# Fitting a minibinder to an enterococcal N-acetyltransferase

An exposed strand edge offers backbone hydrogen bonds, while a surface rich in aromatic side chains offers both nonpolar rings and polar groups. This site on an N-acetyltransferase from Enterococcus mundtii has both features, and a 64-residue minibinder must accommodate them together. Every structure and effect on binding here is computed rather than measured.

Target sequence: MGTLLKCSKREGIDFIAYYDEEKFIGLAYLITFENLTYLWYLAVVQDLRSQGYGAQVLSHIKENYPDNCIVLNLEAENPAASNNEQRKIRKAFYHRNGYRSDHHIVKMGGEKLEILFTNGVFEIENYQKIFKRFWGPILIILAGPKIVKNN

Starting binder sequence: MSEIFKVKVVNATEILAGKERSKKEKKRERKTLKYQLKLLEKQGDNSFHAKVIKKMTKILLKKV

Here is the predicted structure of the unmutated complex.
Amino acid sequence: MGTLLKCSKREGIDFIAYYDEEKFIGLAYLITFENLTYLWYLAVVQDLRSQGYGAQVLSHIKENYPDNCIVLNLEAENPAASNNEQRKIRKAFYHRNGYRSDHHIVKMGGEKLEILFTNGVFEIENYQKIFKRFWGPILIILAGPKIVKNN
Amino acid sequence: MSEIFKVKVVNATEILAGKERSKKEKKRERKTLKYQLKLLEKQGDNSFHAKVIKKMTKILLKKV
Repeated sequence: MGTLLKCSKREGIDFIAYYDEEKFIGLAYLITFENLTYLWYLAVVQDLRSQGYGAQVLSHIKENYPDNCIVLNLEAENPAASNNEQRKIRKAFYHRNGYRSDHHIVKMGGEKLEILFTNGVFEIENYQKIFKRFWGPILIILAGPKIVKNN
Repeated sequence: MSEIFKVKVVNATEILAGKERSKKEKKRERKTLKYQLKLLEKQGDNSFHAKVIKKMTKILLKKV
């Protein structure tokens, strides 16, 4: 452990701000239940992107949850989307950092998303438990992940 | 090797549960959440996840 963060056995929602000494570099929002950690949101300060900080944050998360599968969503590539190049860039970033597709497409809040994971075996049922545990029943029904098809 | 990071953690589950925390810790949490909300709003990210996270952060600020 090279940090003050001791999250490897803690369940719940953590909002994490990362600093390189006094310089703010980014945010990570994590939800952990049992042996699954959901990387809900990750952002690096715009001026600091492409300098390796994103990969370092991913490494920090992996070090703090060494026994957990780590899972996230990405917007599925869509040639008609105005941000499709950014979708490709984000997917390539996670692939370079050891994340792999589970091949499910989920719909969440009107968005088609891919699921990527690393560090162990991914099971879609455990992914769904995160939302059942931490989201209210109304939010799950209206905007929770819905499996579209298993390509 | 994420060896140089200094981190500031807000445990949202504890805040939502109303867990007892010191006045000093609440002040730190409030300062951190206000800063994070400012950054989230400044990024201009209108994705579903970003919208939910902004709303959650506002709720946490009210409950701290």

Initially, binder K6, K8 and V10 pair through their backbones with target Y19, A17 and F15. The binder's first helix meets target I13, its second lies against target F24, L27 and Y29, and its third covers target F15, W40 and Y41. Each candidate is made from the baseline, the best design so far, and replaces it only by outperforming it.

## 1. F5L and V7L

What happens when both these binder strand positions become leucine?

Result: The pair is predicted to be harmless but no real gain, so the baseline stays. Compared with F5, the smaller L5 keeps target Y18, I25, Q56 and V57, loses Y53 and H60, and gains D20. Binder L7 adds target H60 to its contacts with I16 and Y18, so one leucine may partly make up for the other.

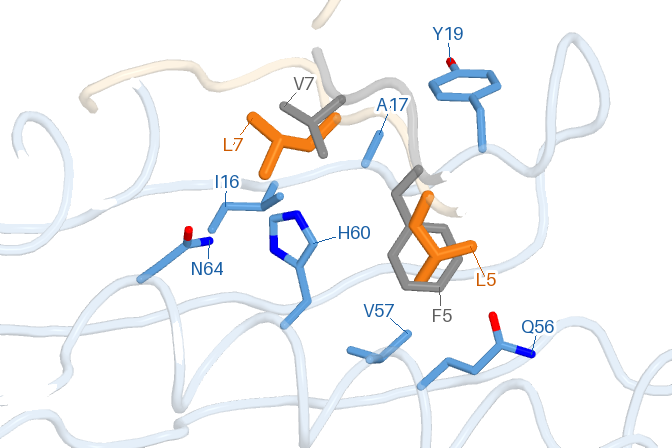
F5L and V7L near target I16, Q56, V57 and H60, with old side chains gray, new ones orange and target residues blue. Each close-up shows one of several predicted models, with close polar atoms joined by dashes; the discussion ignores those that don't recur across predictions.

## 2. K6Y and F48R

How does the binder fare with tyrosine in its strand and arginine in its third helix?

Result: This candidate underperforms in silico. Y6 keeps the backbone bond to target Y19 and also leans against it. R48 hydrogen-bonds to the backbone of target G109 but gives up the phenylalanine's contacts with target M108, W135 and A143. Putting a charge at that nonpolar patch may be costly, although neither change is tested alone.

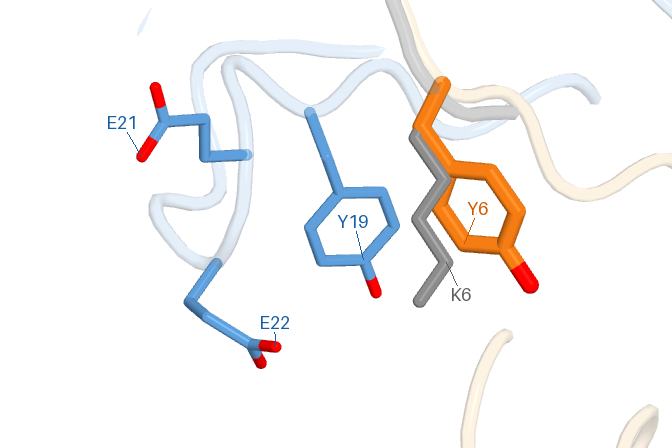
K6Y beside target Y19, E21 and E22.

## 3. K8V and V9T

What follows from placing valine and threonine side by side in the binder's strand?

Result: The calculation favors the pair, and both changes enter the baseline. V8 keeps the backbone bond to target A17 and the contact with Y19, while T9 still meets target D14 and I16. Nearby, binder K6 gains contact with target Y19 and a salt bridge to E22. Binder V7 trades target I16 for H60, and binder H49 loses its hydrogen bond to target Y38.

Beta-branched residues suit strands, so replacing lysine with valine may steady the pairing, but the credit cannot be divided between the changes.

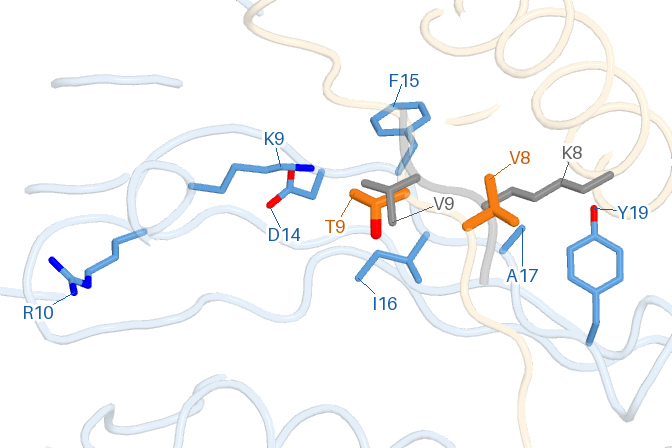
K8V and V9T opposite target D14, I16, A17 and Y19.

## 4. L33E and L39Q

What if two leucines in the binder's second helix become polar?

Result: The changes are predicted to destabilize the complex greatly. L39 lies among target F24, L27, A43 and V45, whereas Q39 retains only F24. E33 makes fuller contact with target F15 than leucine does, and binder K6 loses its salt bridge. An amide probably suits the greasy patch poorly, though a carboxylate near target F15 may also cost something.

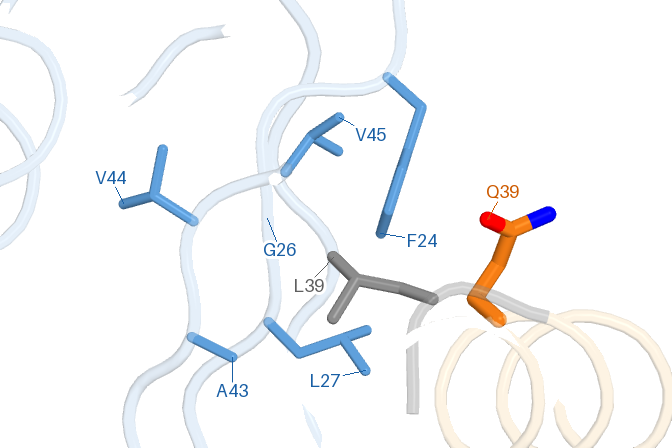
L39Q amid target F24, L27, A43 and V45.

## 5. V10L and I53F

How does extra bulk in the binder's strand and third helix affect the fit?

Result: The pair is disfavored by the calculation. L10 preserves the backbone bond to target F15, and F53 adds target F15 to its contacts with Y29, W40 and Y41. However, binder Q36 loses its hydrogen bond to target Y29, and binder K6 its side-chain contact with target Y19. The bulk may disturb neighboring interactions.

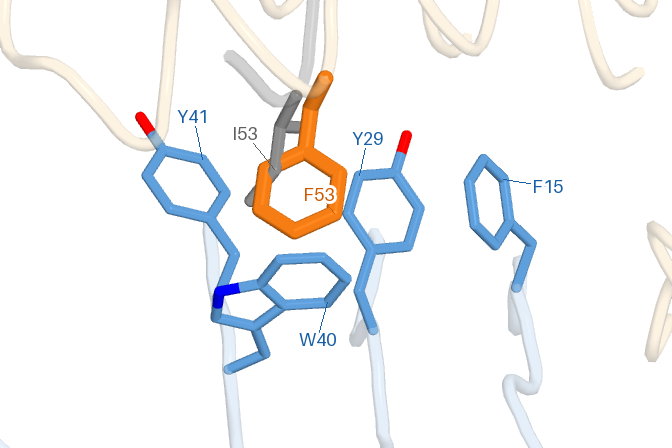
I53F among target F15, Y29, W40 and Y41.

## 6. Q43M

What does methionine do in place of this glutamine in the binder's second helix?

Result: It is predicted to be harmful. Q43 hydrogen-bonds to target Y41, while M43 rests against target A43 instead. Binder Q36 and L39 also lose target A17 and V45, respectively. Since the side chains are similar in length, this isolated change suggests that the amide's hydrogen bond is worth more than the new nonpolar contact.

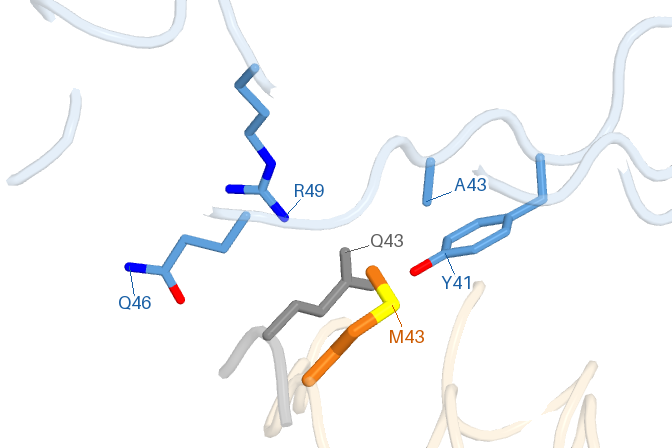
Q43M near target Y41, A43, Q46 and R49.

## 7. V7I and L40I

What is the effect of isoleucine at these sites in the binder's strand and second helix?

Result: In silico, the candidate underperforms by a wide margin. I7 keeps target H60 but loses Y18, and I40 keeps target Y29 but loses L27 and Y41. Binder Q36 also sits less closely against target A17 and Y29. Both changes preserve nonpolar character, so shape is the likely problem, at either position or both.

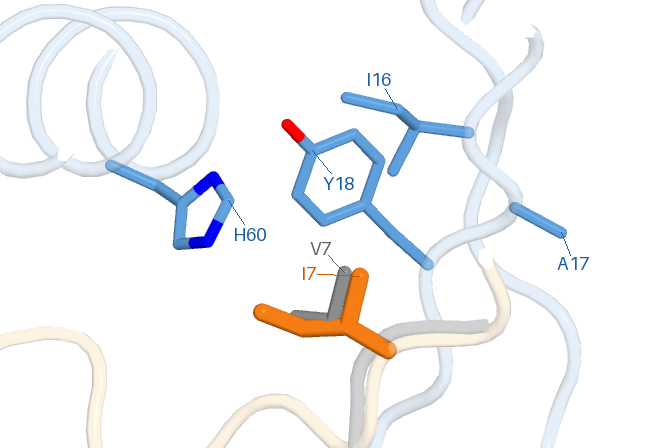
V7I beside target I16, Y18 and H60.

## 8. T13L and I53L

How do leucines perform in the binder's first and third helices?

Result: The calculation finds little difference, and the baseline stands. L13 exchanges a hydrogen bond to the backbone of target I13 for nonpolar contacts with target I13 and F134. L53 keeps the isoleucine's aromatic partners and adds target F15. Losses elsewhere, including the hydrogen bond from binder Q36 to target Y29, may offset these gains.

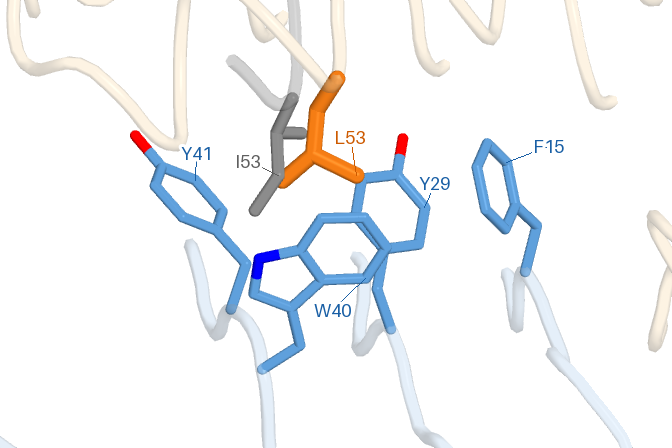
I53L with target F15, Y29, W40 and Y41.

## 9. V10A and H49L

What comes of alanine in the binder's strand together with leucine in its third helix?

Result: The combination is predicted to destabilize the complex. A10 retains the backbone bond to target F15, and L49 meets target W40 and W135 where histidine meets target M108. The contacts do not clearly explain the decline. Alanine's weaker preference for strands is one possibility, and lost polarity at position 49 is another.

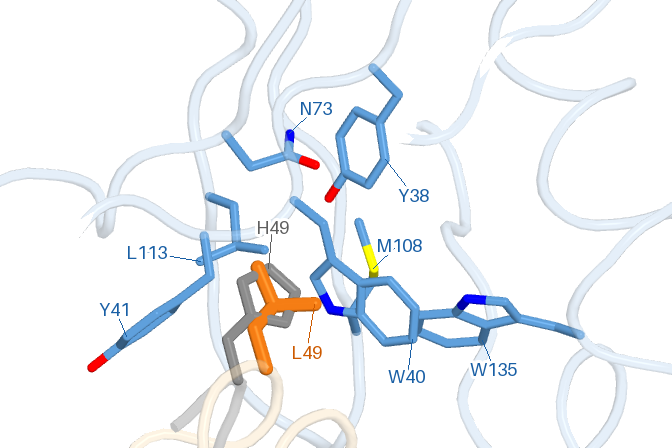
H49L near target W40, M108 and W135.

## 10. D45E

What happens when this acidic side chain in a binder loop grows by one carbon?

Result: The change is strongly disfavored by the calculation. E45 still hydrogen-bonds to target Y41 and now lies against it too. Yet in the strand, binder F5 loses target I25, and binder K6 loses its side-chain contacts with target Y19 and E22. Perhaps accommodating the longer side chain shifts the whole binder.

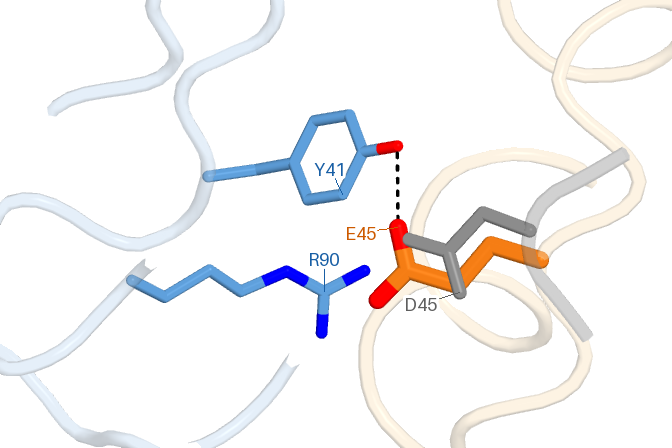
D45E with target Y41 and R90.

## 11. Q43L and V52M

How does the binder respond to leucine in its second helix and methionine in its third?

Result: It underperforms the baseline in silico. L43 only grazes target Y41 and cannot hydrogen-bond to it. M52 keeps target W40 and trades L142 for W135. Binder F5 gains a backbone bond to target Y19 but leaves I25, Q56 and V57. As with Q43M, the missing amide may matter, though V52M could contribute.

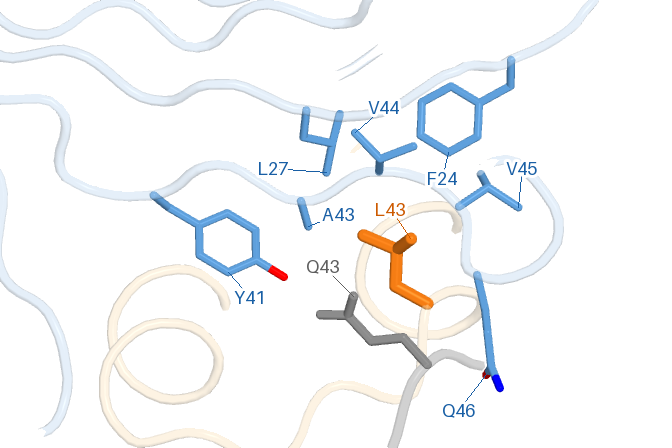
Q43L near target Y41, A43 and V44.

## 12. I4V and K6R

What if valine precedes the binder's strand and arginine replaces lysine within it?

Result: Together they are predicted to be harmful. Position 4 makes only glancing contact either way. R6 keeps the lysine's interactions with target Y19 and E22 and adds a hydrogen bond to the backbone of target E21. Binder Q36 loses target A17, but the contacts offer no clear explanation.

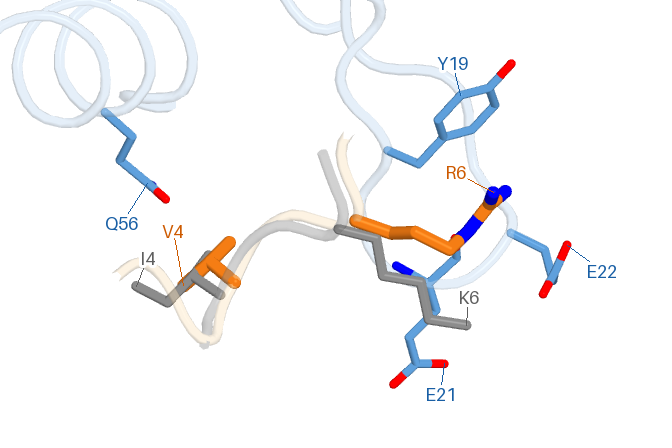
I4V and K6R near target Y19, E21, E22 and Q56.

## 13. T32I

What does exchanging threonine for isoleucine do in the binder's second helix?

Result: The calculation heavily disfavors it. T32 only brushes target A17 and Y19, and I32 brushes A17 alone. Elsewhere, binder K6, Q36 and L39 lose side-chain contact with target Y19, A17 and L27, respectively. A small, polar residue here may help the helix and strand settle together on the target.

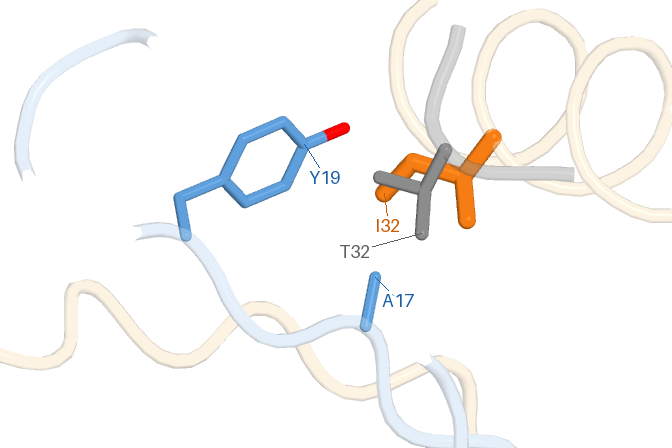
T32I beside target A17 and Y19.

## 14. E3P and H49D

How do proline near the binder's N-terminus and aspartate in its third helix fare?

Result: The pair is predicted to be helpful and joins the baseline. E3 has no consistent partner, and P3 merely skims target Q56. D49 gives up the histidine's contact with target M108 to lie against target W40 and hydrogen-bond to it. A carboxylate can accept a bond from the indole NH, which may explain the gain, although proline could also help by restricting the loop.

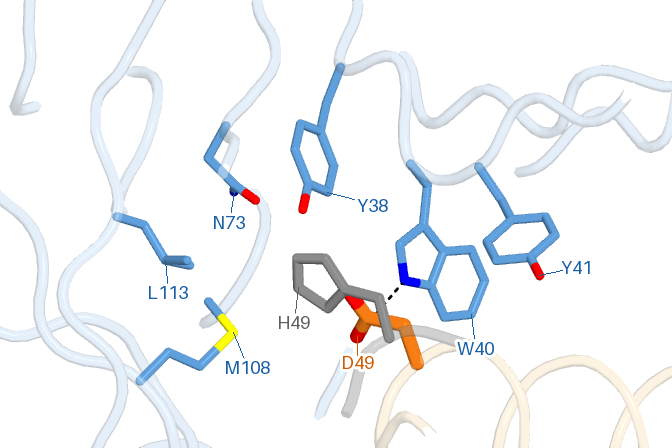
H49D near target Y38, W40, Y41 and M108.

## 15. M56S

What follows when serine replaces methionine in the binder's third helix?

Result: The change is predicted to be very harmful. M56 spans target I13, F15 and W40, whereas S56 scarcely reaches target F15 and I138. Binder Q36 also loses target F24. The short, polar side chain probably leaves a hydrophobic hollow unfilled.

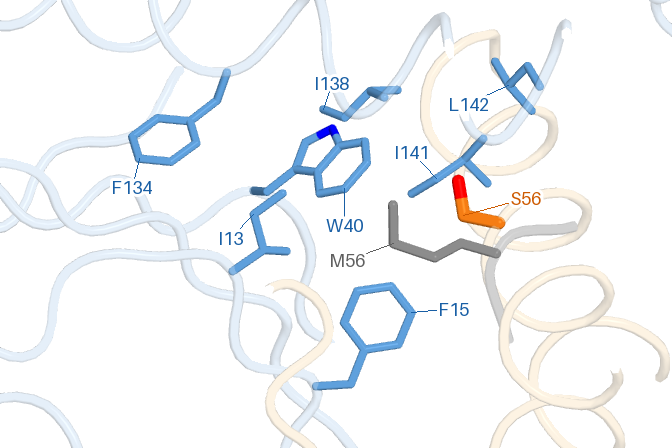
M56S amid target I13, F15, W40 and I138.

## 16. Y35D

What happens when aspartate replaces tyrosine in the binder's second helix?

Result: This candidate outperforms the baseline in silico and replaces it. D35 keeps the contact with target F24 and adds both contact and a hydrogen bond with target Y19, whose hydroxyl is a plausible partner for a carboxylate. Adjustments in the third helix may also help: binder V52 and K55 engage target L142, and binder F48 trades target A143 for W135.

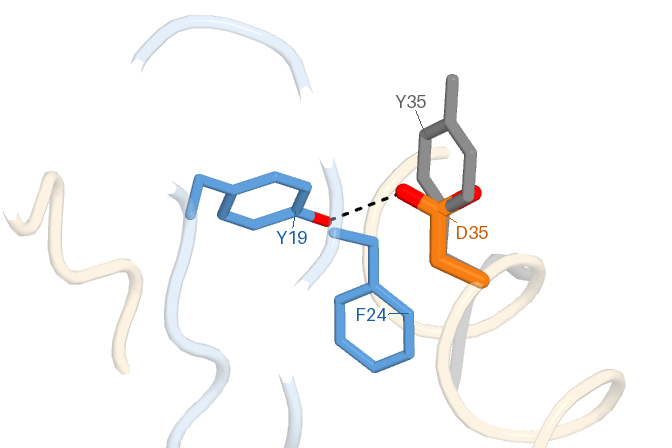
Y35D beside target Y19 and F24.

## What this target wants

The best design is candidate 16, which carries E3P, K8V, V9T, Y35D and H49D. It far outperforms the starting binder in silico, and its interface is predicted with confidence.

Final binder sequence: MSPIFKVVTVNATEILAGKERSKKEKKRERKTLKDQLKLLEKQGDNSFDAKVIKKMTKILLKKV

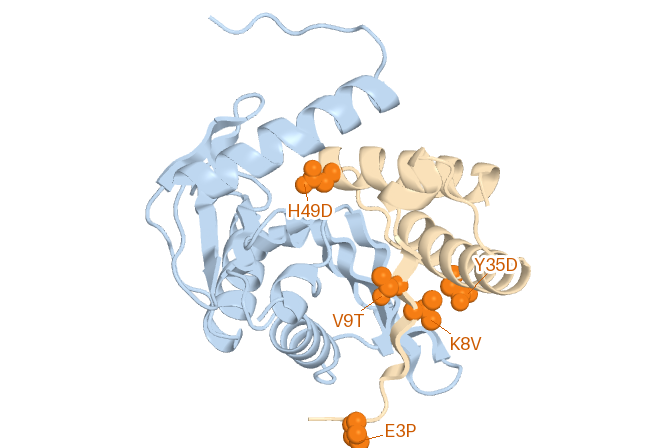
The final complex, with the target pale blue, the binder pale orange and side chains that differ from the start as orange spheres.

The predictions favor a binder strand paired through positions 6, 8 and 10, with beta-branched residues at 8 through 10 and lysine at 6. In the helices, they favor well-fitted nonpolar side chains: L39 against target F24, L27 and V45, L40 and I53 against target Y29 and Y41, and M56 across target I13, F15 and W40. Binder F48 beside target W135 also seems worth keeping. Of these, only M56 is tested alone.

The favored polar residues address the target's aromatic side chains. Binder T32 and D35 hydrogen-bond to target Y19 in the final model, and binder Q43 and D45 to target Y41. Binder D49 stays against target W40, although its hydrogen bond does not persist.

The calculation argues against serine at binder position 56, isoleucine at 32, glutamate at 45 and nonpolar replacements at 43. With less certainty about the individual changes, it also discourages glutamine at 39, arginine at 48 and isoleucine at 7 and 40.